# Mutations in a minibinder against a Geoglobus rubrerythrin-domain protein

The binder covers a mostly helical surface of a rubrerythrin diiron-binding domain-containing protein from Geoglobus, together with a long loop and a short strand near the N-terminus. It meets this surface with two helices and a C-terminal strand. All structures and outcomes here are computational predictions, not measurements, and may not reflect real binding.

Target sequence: MGGEVNRKMVINEEVLAHLIEKAIKIEESNVNMLLKLFMAEDDENGRRILYDLLRDSELHKTKLIECLKGLKGSKIPEPDLTKHYDFEEMFYAEKAAILRKIKVVLRDYYRYLLEDLKRADVEKEIDPAVTKRVIPCLEFLVEEKERHVRLVSEVWKAY

Starting binder: MSKEKINFEASDEKEYAKVNGEIDDAIKELKNAKDEESFEKADKKLDKAYKKYLKLLFSPYYVDE

Computed backbone of the complex, before any changes:
Amino acid sequence: MGGEVNRKMVINEEVLAHLIEKAIKIEESNVNMLLKLFMAEDDENGRRILYDLLRDSELHKTKLIECLKGLKGSKIPEPDLTKHYDFEEMFYAEKAAILRKIKVVLRDYYRYLLEDLKRADVEKEIDPAVTKRVIPCLEFLVEEKERHVRLVSEVWKAY
Amino acid sequence: MSKEKINFEASDEKEYAKVNGEIDDAIKELKNAKDEESFEKADKKLDKAYKKYLKLLFSPYYVDE
């Protein structure tokens, strides 16, 4: 276990703001992808689940924006998840694999940020009022993305 | 403070482009898979590419001690 040296994050309110802003950009890409999947899906049950995933992702974005409020923000380049996927030529297995992996990426993003924000030395760099607001938000988002990972398998189950 | 501004240098842009290319390649392989073995291979390739992408999202903020 000699790899601990390469895992120290420099965490302060500006870095936290950057990481939340990146999450907002990724959620925007996720919403766009879900909209395309929803519009292309003919099965009523699959459409309902895709709509629920889409609506949840909009709410998750809103929650992140609320967490960003009052933090020093800076503009960052948009993460390159804005690429358009041509889902119309994919079978259900490919769609499920791609959607599931994107949900796993979001879950792991929130997990990593949450783990780093819970380090003992963070309280020296970030106002406790901020961490008291942000940590429960991230805990909620991790649980939500875990639920979304499971729901993906239900979208195309009828096929 | 000039150090507070995150600088996505040309090398970072190049690394994002490379990883996005790997994602695109893995998706093409997934779409073209002819059997379970080739599907699983493409799926693992895609998983590795997304893990690289996730690492790039955090890499500007990690330092060695």

## 1. L54V and E65L

The L54V/E65L variant is predicted to bind less strongly than the starting design. In helix 2, valine keeps target Y112 and gains V105 but no longer reaches D108 or Y109. The terminal L65 adds a backbone hydrogen bond to target N6, which may not offset the shorter reach at 54.

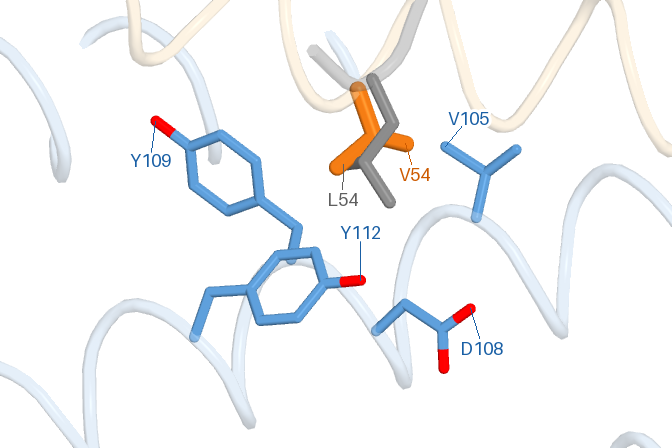
L54V beside target V105, D108, Y109 and Y112, with the old side chain gray, the new one orange and target residues blue. Throughout, dashed lines are the polar contacts of just the one model drawn; the description keeps to bonds found in a majority of the models.

## 2. F8L and Y50F

With F8L and Y50F, predicted affinity increases, and both are carried forward. Position 50 in helix 2 gives up its hydrogen bond to target Y85 but now rests against that ring and I102, as well as K101 and V105. This largely nonpolar site plausibly suits phenylalanine. In the N-terminal loop, position 8 loses target P77; the two contributions cannot be separated.

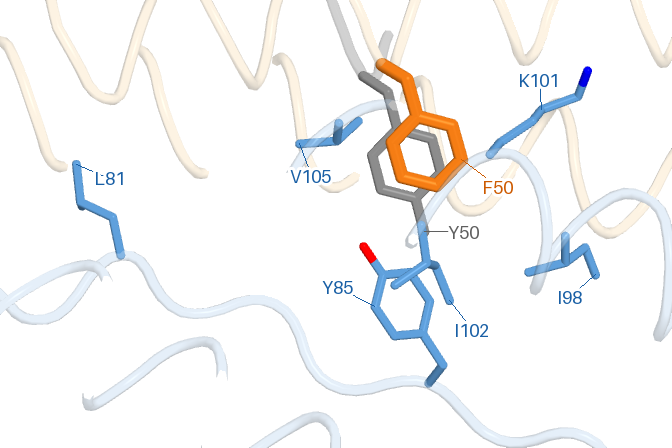
Y50F with target L81, Y85, I98, K101, I102 and V105.

## 3. N20E and L46Q

N20E with L46Q seems to diminish computed affinity relative to the best design so far. In helix 1, E20 loses the hydrogen bond to target K83 and forms no salt bridge instead. In helix 2, Q46 hydrogen-bonds to target K101 but leaves I98, probably a poor exchange for nonpolar packing.

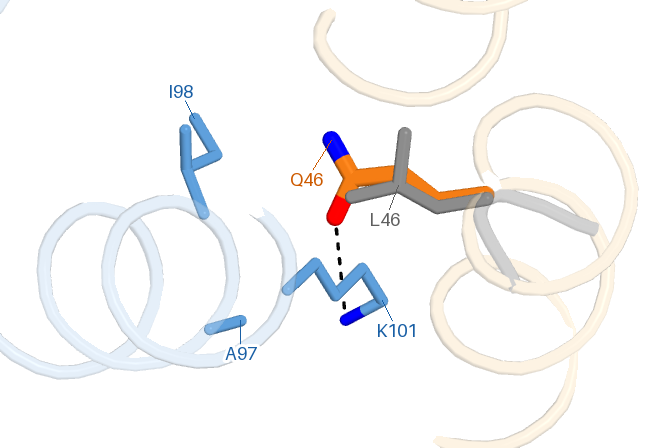
L46Q with target A97, I98 and K101.

## 4. I23Y and Y61I

For I23Y with Y61I, modelled affinity worsens greatly, and the binder cannot be placed reliably. I23 in helix 1 had touched target K83. Y61, ending helix 2, had lain against target V15, H18 and L19 and hydrogen-bonded to H18 and E78. Isoleucine lacks both the ring and the hydroxyl, a possible cause.

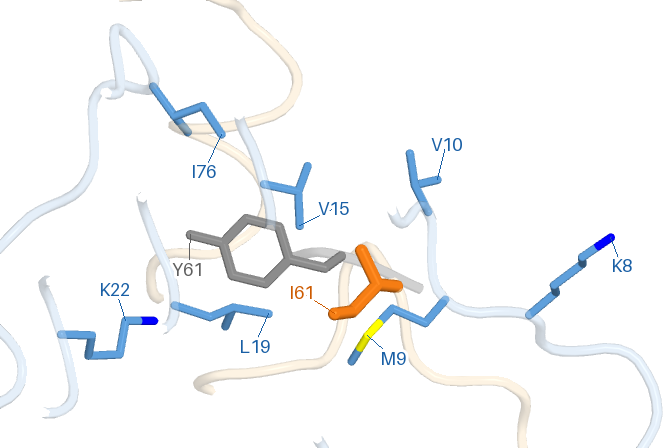
Y61I laid onto the earlier design's pose, with target K8, M9, V10, V15, L19, K22 and I76.

## 5. K31L and L57Y

The K31L/L57Y variant is expected to bind far less strongly than the best design so far. K31 in helix 1 had touched target E89, while L57 in helix 2 sat against K22 and Y109. Tyrosine may be too bulky there, but no dependable complex emerges to test this.

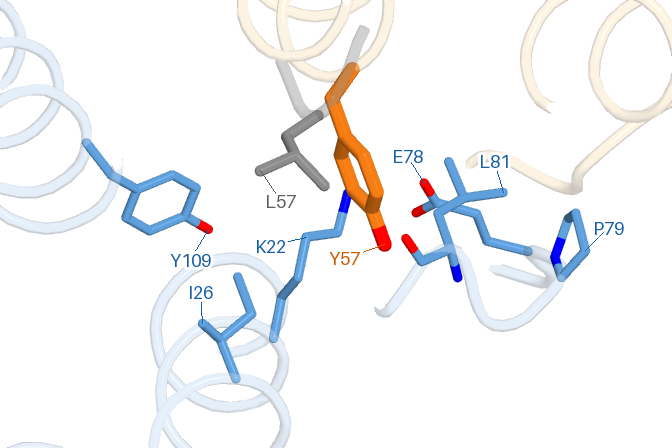
L57Y laid onto the earlier design's pose, with target K22, I26, E78, P79, L81 and Y109.

## 6. Y16E and F58L

With Y16E and F58L, predicted affinity decreases. F58 in helix 2 spans target M9, L19, Y109 and Y112, whereas leucine reaches only the tyrosines and probably underfills this hydrophobic pocket. In helix 1, E16 also loses a hydrogen bond to the target T82 backbone.

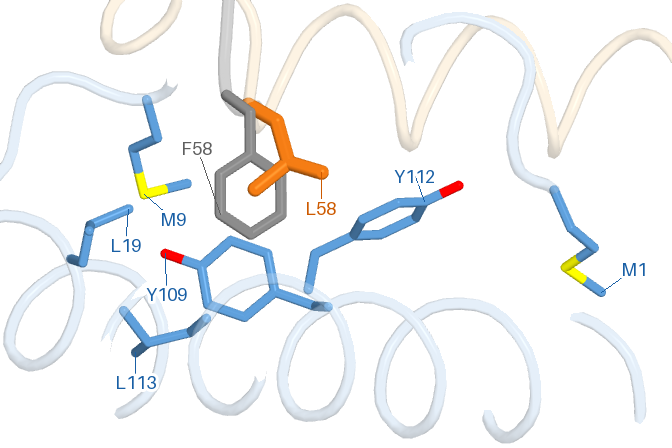
F58L with target M1, M9, L19, Y109, Y112 and L113.

## 7. Y53F and D64L

Y53F with D64L appears to lower modelled affinity. Without its hydroxyl, position 53 in helix 2 cannot hydrogen-bond to the backbone of target L81 and K83, and only grazes L81 and V105. In the binder's strand, L64 loses the salt bridge to target R7. Either polar loss could be responsible.

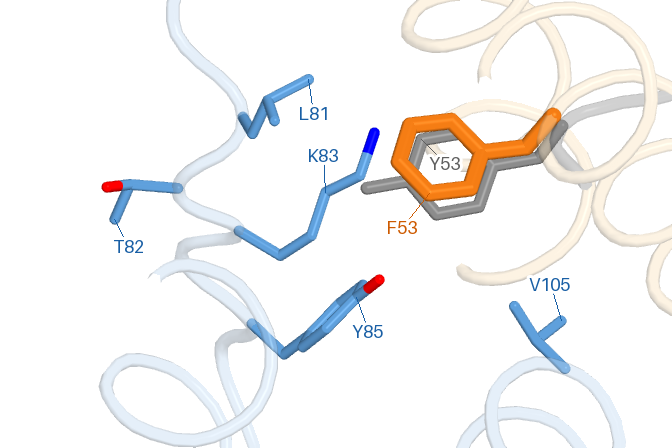
Y53F with target L81, T82, K83, Y85 and V105.

## 8. N20Y and D47E

For N20Y with D47E, predicted affinity improves, and this variant becomes the best design so far. Where N20 reached only target K83, tyrosine lies along the loop and hydrogen-bonds to the backbone of D80, L81 and T82. E47 in helix 2 still touches target K101 but loses the salt bridge. The broader loop contact is the likelier explanation, although it is not tested alone.

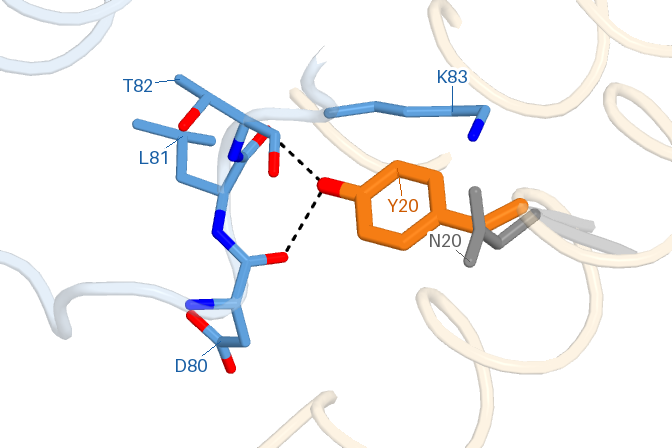
N20Y with target D80, L81, T82 and K83.

## 9. I27S and E47D

The I27S/E47D variant is predicted to bind much less strongly than the best design so far. I27 in helix 1 sits against target Y85 and I98, while the small, polar serine merely brushes M90 and I98. D47 regains the salt bridge to target K101, apparently too little to compensate.

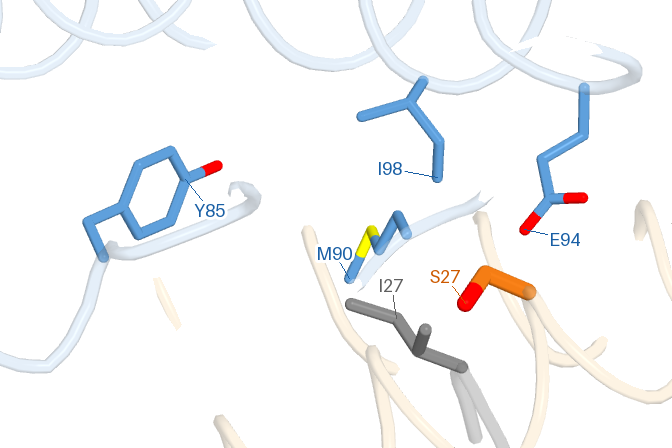
I27S with target Y85, M90, E94 and I98.

## 10. S11D and I27S

With S11D and I27S, computed affinity decreases. Loop position 11 has no lasting target contact as either residue, and S27 again withdraws from target Y85. The repeated decline points to lost hydrophobic packing at 27.

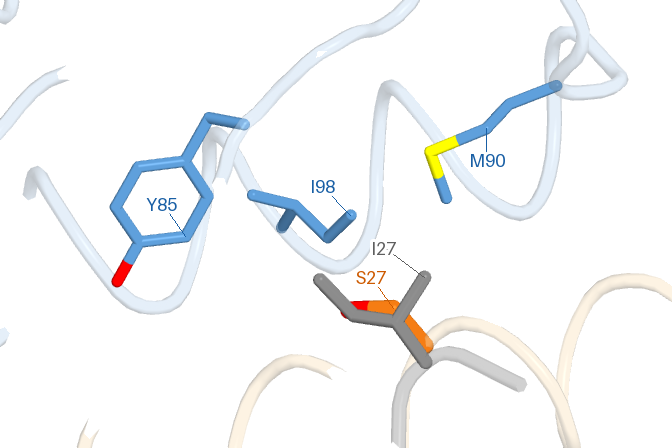
I27S with target Y85, M90 and I98.

## 11. I23V and P60G

I23V with P60G seems to diminish predicted affinity. The shorter V23 no longer reaches target K83, and binder Y20 loses its contact with K83 and its hydrogen bond to L81. P60 in helix 2 only grazed target K22, so any cost of glycine may come from added flexibility.

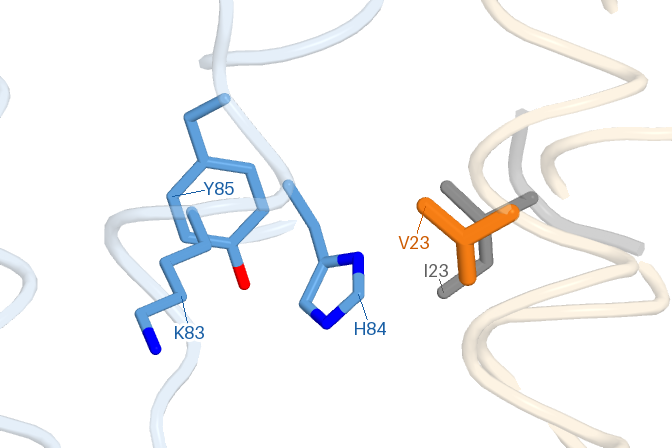
I23V with target K83, H84 and Y85.

## 12. I23Y and Y53W

For I23Y with Y53W, modelled affinity worsens. Y23 trades target K83 for L81 and H84. W53 gains packing against target I26 and L81 but loses the L81 backbone hydrogen bond, as does binder Y20. The larger rings may disturb the fit along the loop. Because I23Y permits a defined complex here, Y61I is the stronger suspect in variant 4.

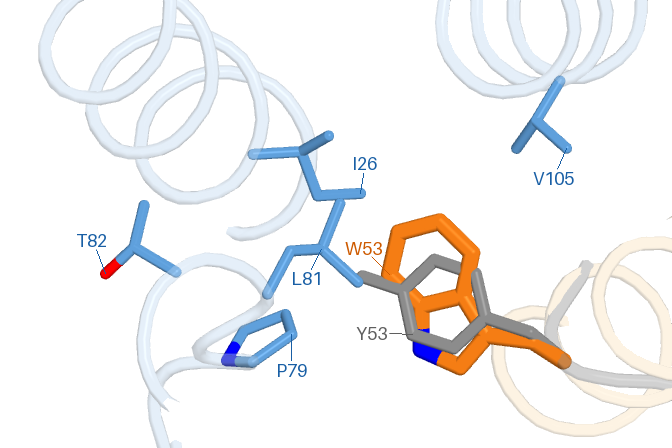
Y53W with target I26, P79, L81, T82 and V105.

## 13. I27G and L54F

The I27G/L54F variant is expected to bind far more weakly than the best design so far. Glycine abandons target Y85 and I98 and may also destabilize helix 1. F54 keeps target Y109 and Y112 and adds D108, so the contacts implicate position 27 more clearly.

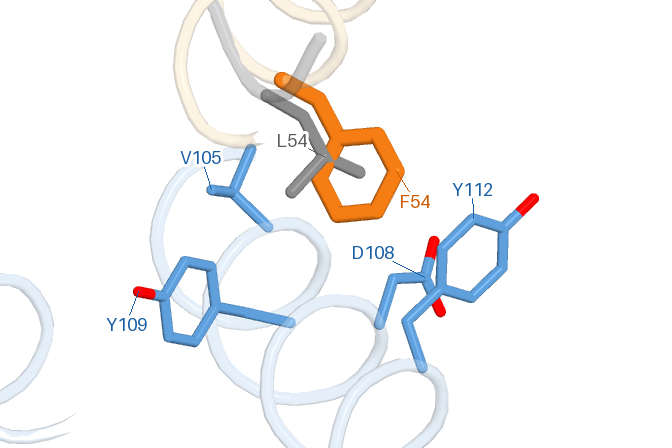
L54F with target V105, D108, Y109 and Y112.

## 14. L8P and E47M

With L8P and E47M, predicted affinity falls sharply, and no reliable binding mode is found. L8 had come to rest on target E14 and H18, and E47 on K101. Proline restricts the loop and methionine removes a charge near the lysine, but these modest contacts do not explain so large a change.

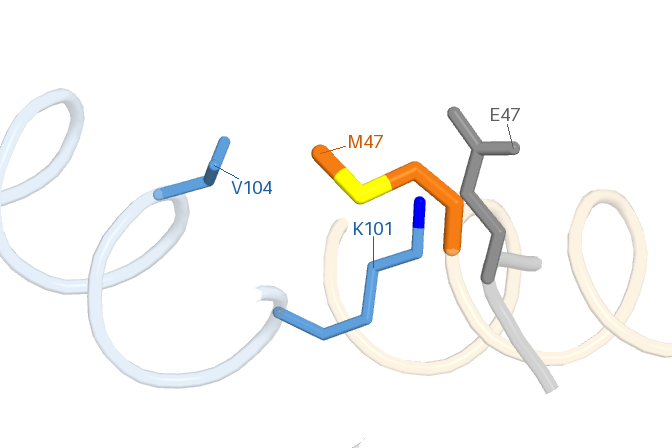
E47M with target K101 and V104.

## 15. D24N and F50I

D24N with F50I appears to reduce computed affinity greatly, leaving the binder's placement uncertain. Asparagine in helix 1 cannot keep the salt bridge from D24 to target K83. The branched isoleucine probably cannot replace the ring spanning target Y85, K101, I102 and V105.

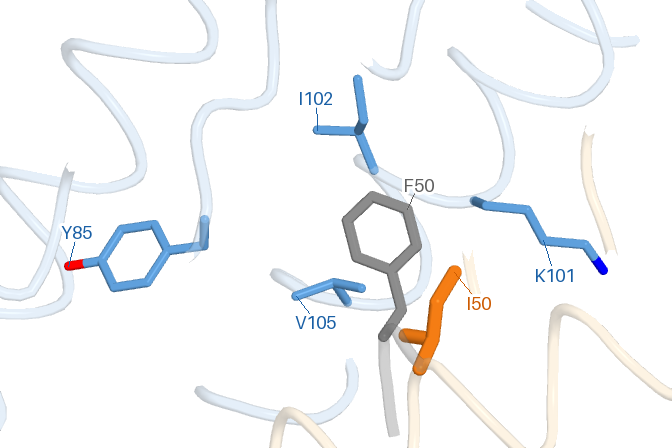
F50I with target Y85, K101, I102 and V105.

## 16. E9S and Y53F

For E9S with Y53F, predicted affinity worsens markedly, with no trustworthy complex. Loop residue E9 had no persistent target contact, whereas Y53 hydrogen-bonded to the target L81 backbone. Together with variants 7 and 12, this suggests that the hydroxyl matters.

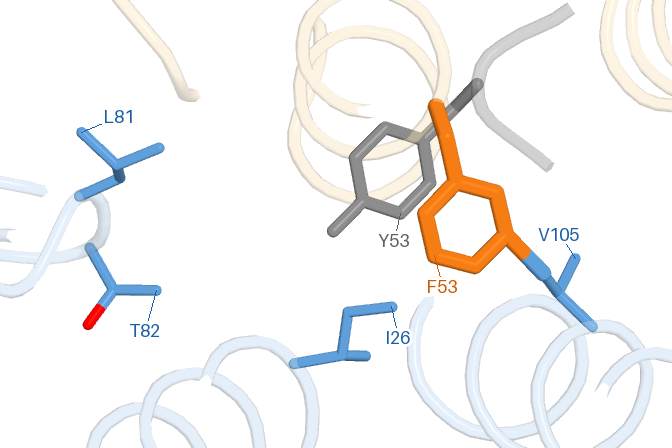
Y53F with target I26, L81, T82 and V105.

## 17. E4S and I27V

The E4S/I27V variant is predicted to bind about as strongly as the best design so far and is not carried forward. Loop position 4 loses its salt bridge to target K8, seemingly at little cost. V27 loses target Y85 but, unlike serine or glycine, stays firmly against I98, which may be enough.

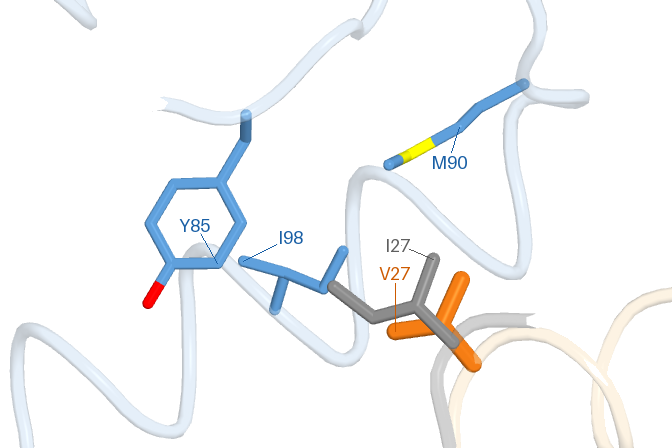
I27V with target Y85, M90 and I98.

## 18. I6N and D64N

With I6N and D64N, modelled affinity drops steeply, and the complex is poorly defined. Loop residue I6 had covered target V10, and D64 had paired with R7. Losing a hydrophobic contact and a charge together may loosen the binder at the target's strand.

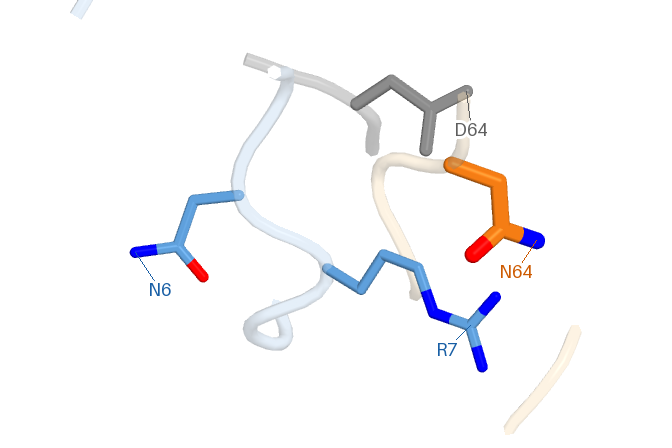
D64N with target N6 and R7.

## What the predictions favor

The best design overall is variant 8, carrying F8L, N20Y, D47E and Y50F. Its interface is modelled with confidence, and it is predicted to bind far more strongly than the starting design.

Final binder: MSKEKINLEASDEKEYAKVYGEIDDAIKELKNAKDEESFEKADKKLEKAFKKYLKLLFSPYYVDE

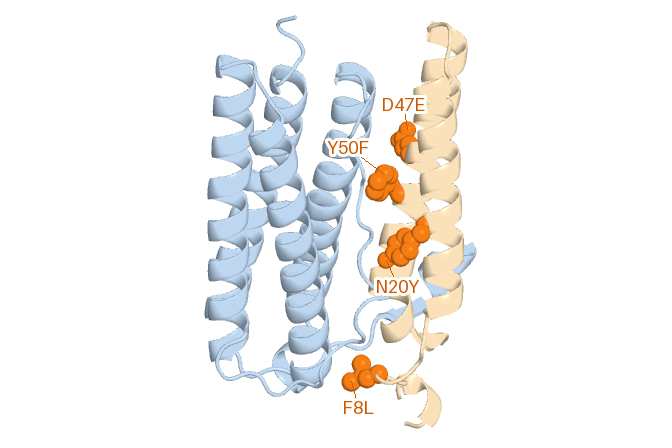
The final complex, with the target pale blue, the binder pale orange and side chains that differ from the start as orange spheres.

Mutations were tested in pairs, so individual preferences are inferences. The predictions favor hydrophobic side chains along the target's helices: isoleucine or valine at binder position 27 and leucine at 46 against target I98, F50 between target Y85 and V105, and L54 and L57 against target Y109. Binder F58 and Y61 supply rings for the patch around target L19.

At the target's D80–K83 loop, they favor tyrosines at binder positions 20 and 53 that can hydrogen-bond to the backbone, with I23 nearby. Acidic residues at 24, 43 and 64 complement target K83, K101 and R7, while binder V63 pairs with the target's strand and I6 covers target V10.

The predictions disfavor serine or glycine at 27, aliphatic replacements for the rings at 50, 58 and 61, loss of the hydroxyl at 53 or the charge at 64, and possibly extra bulk at 23 and 57.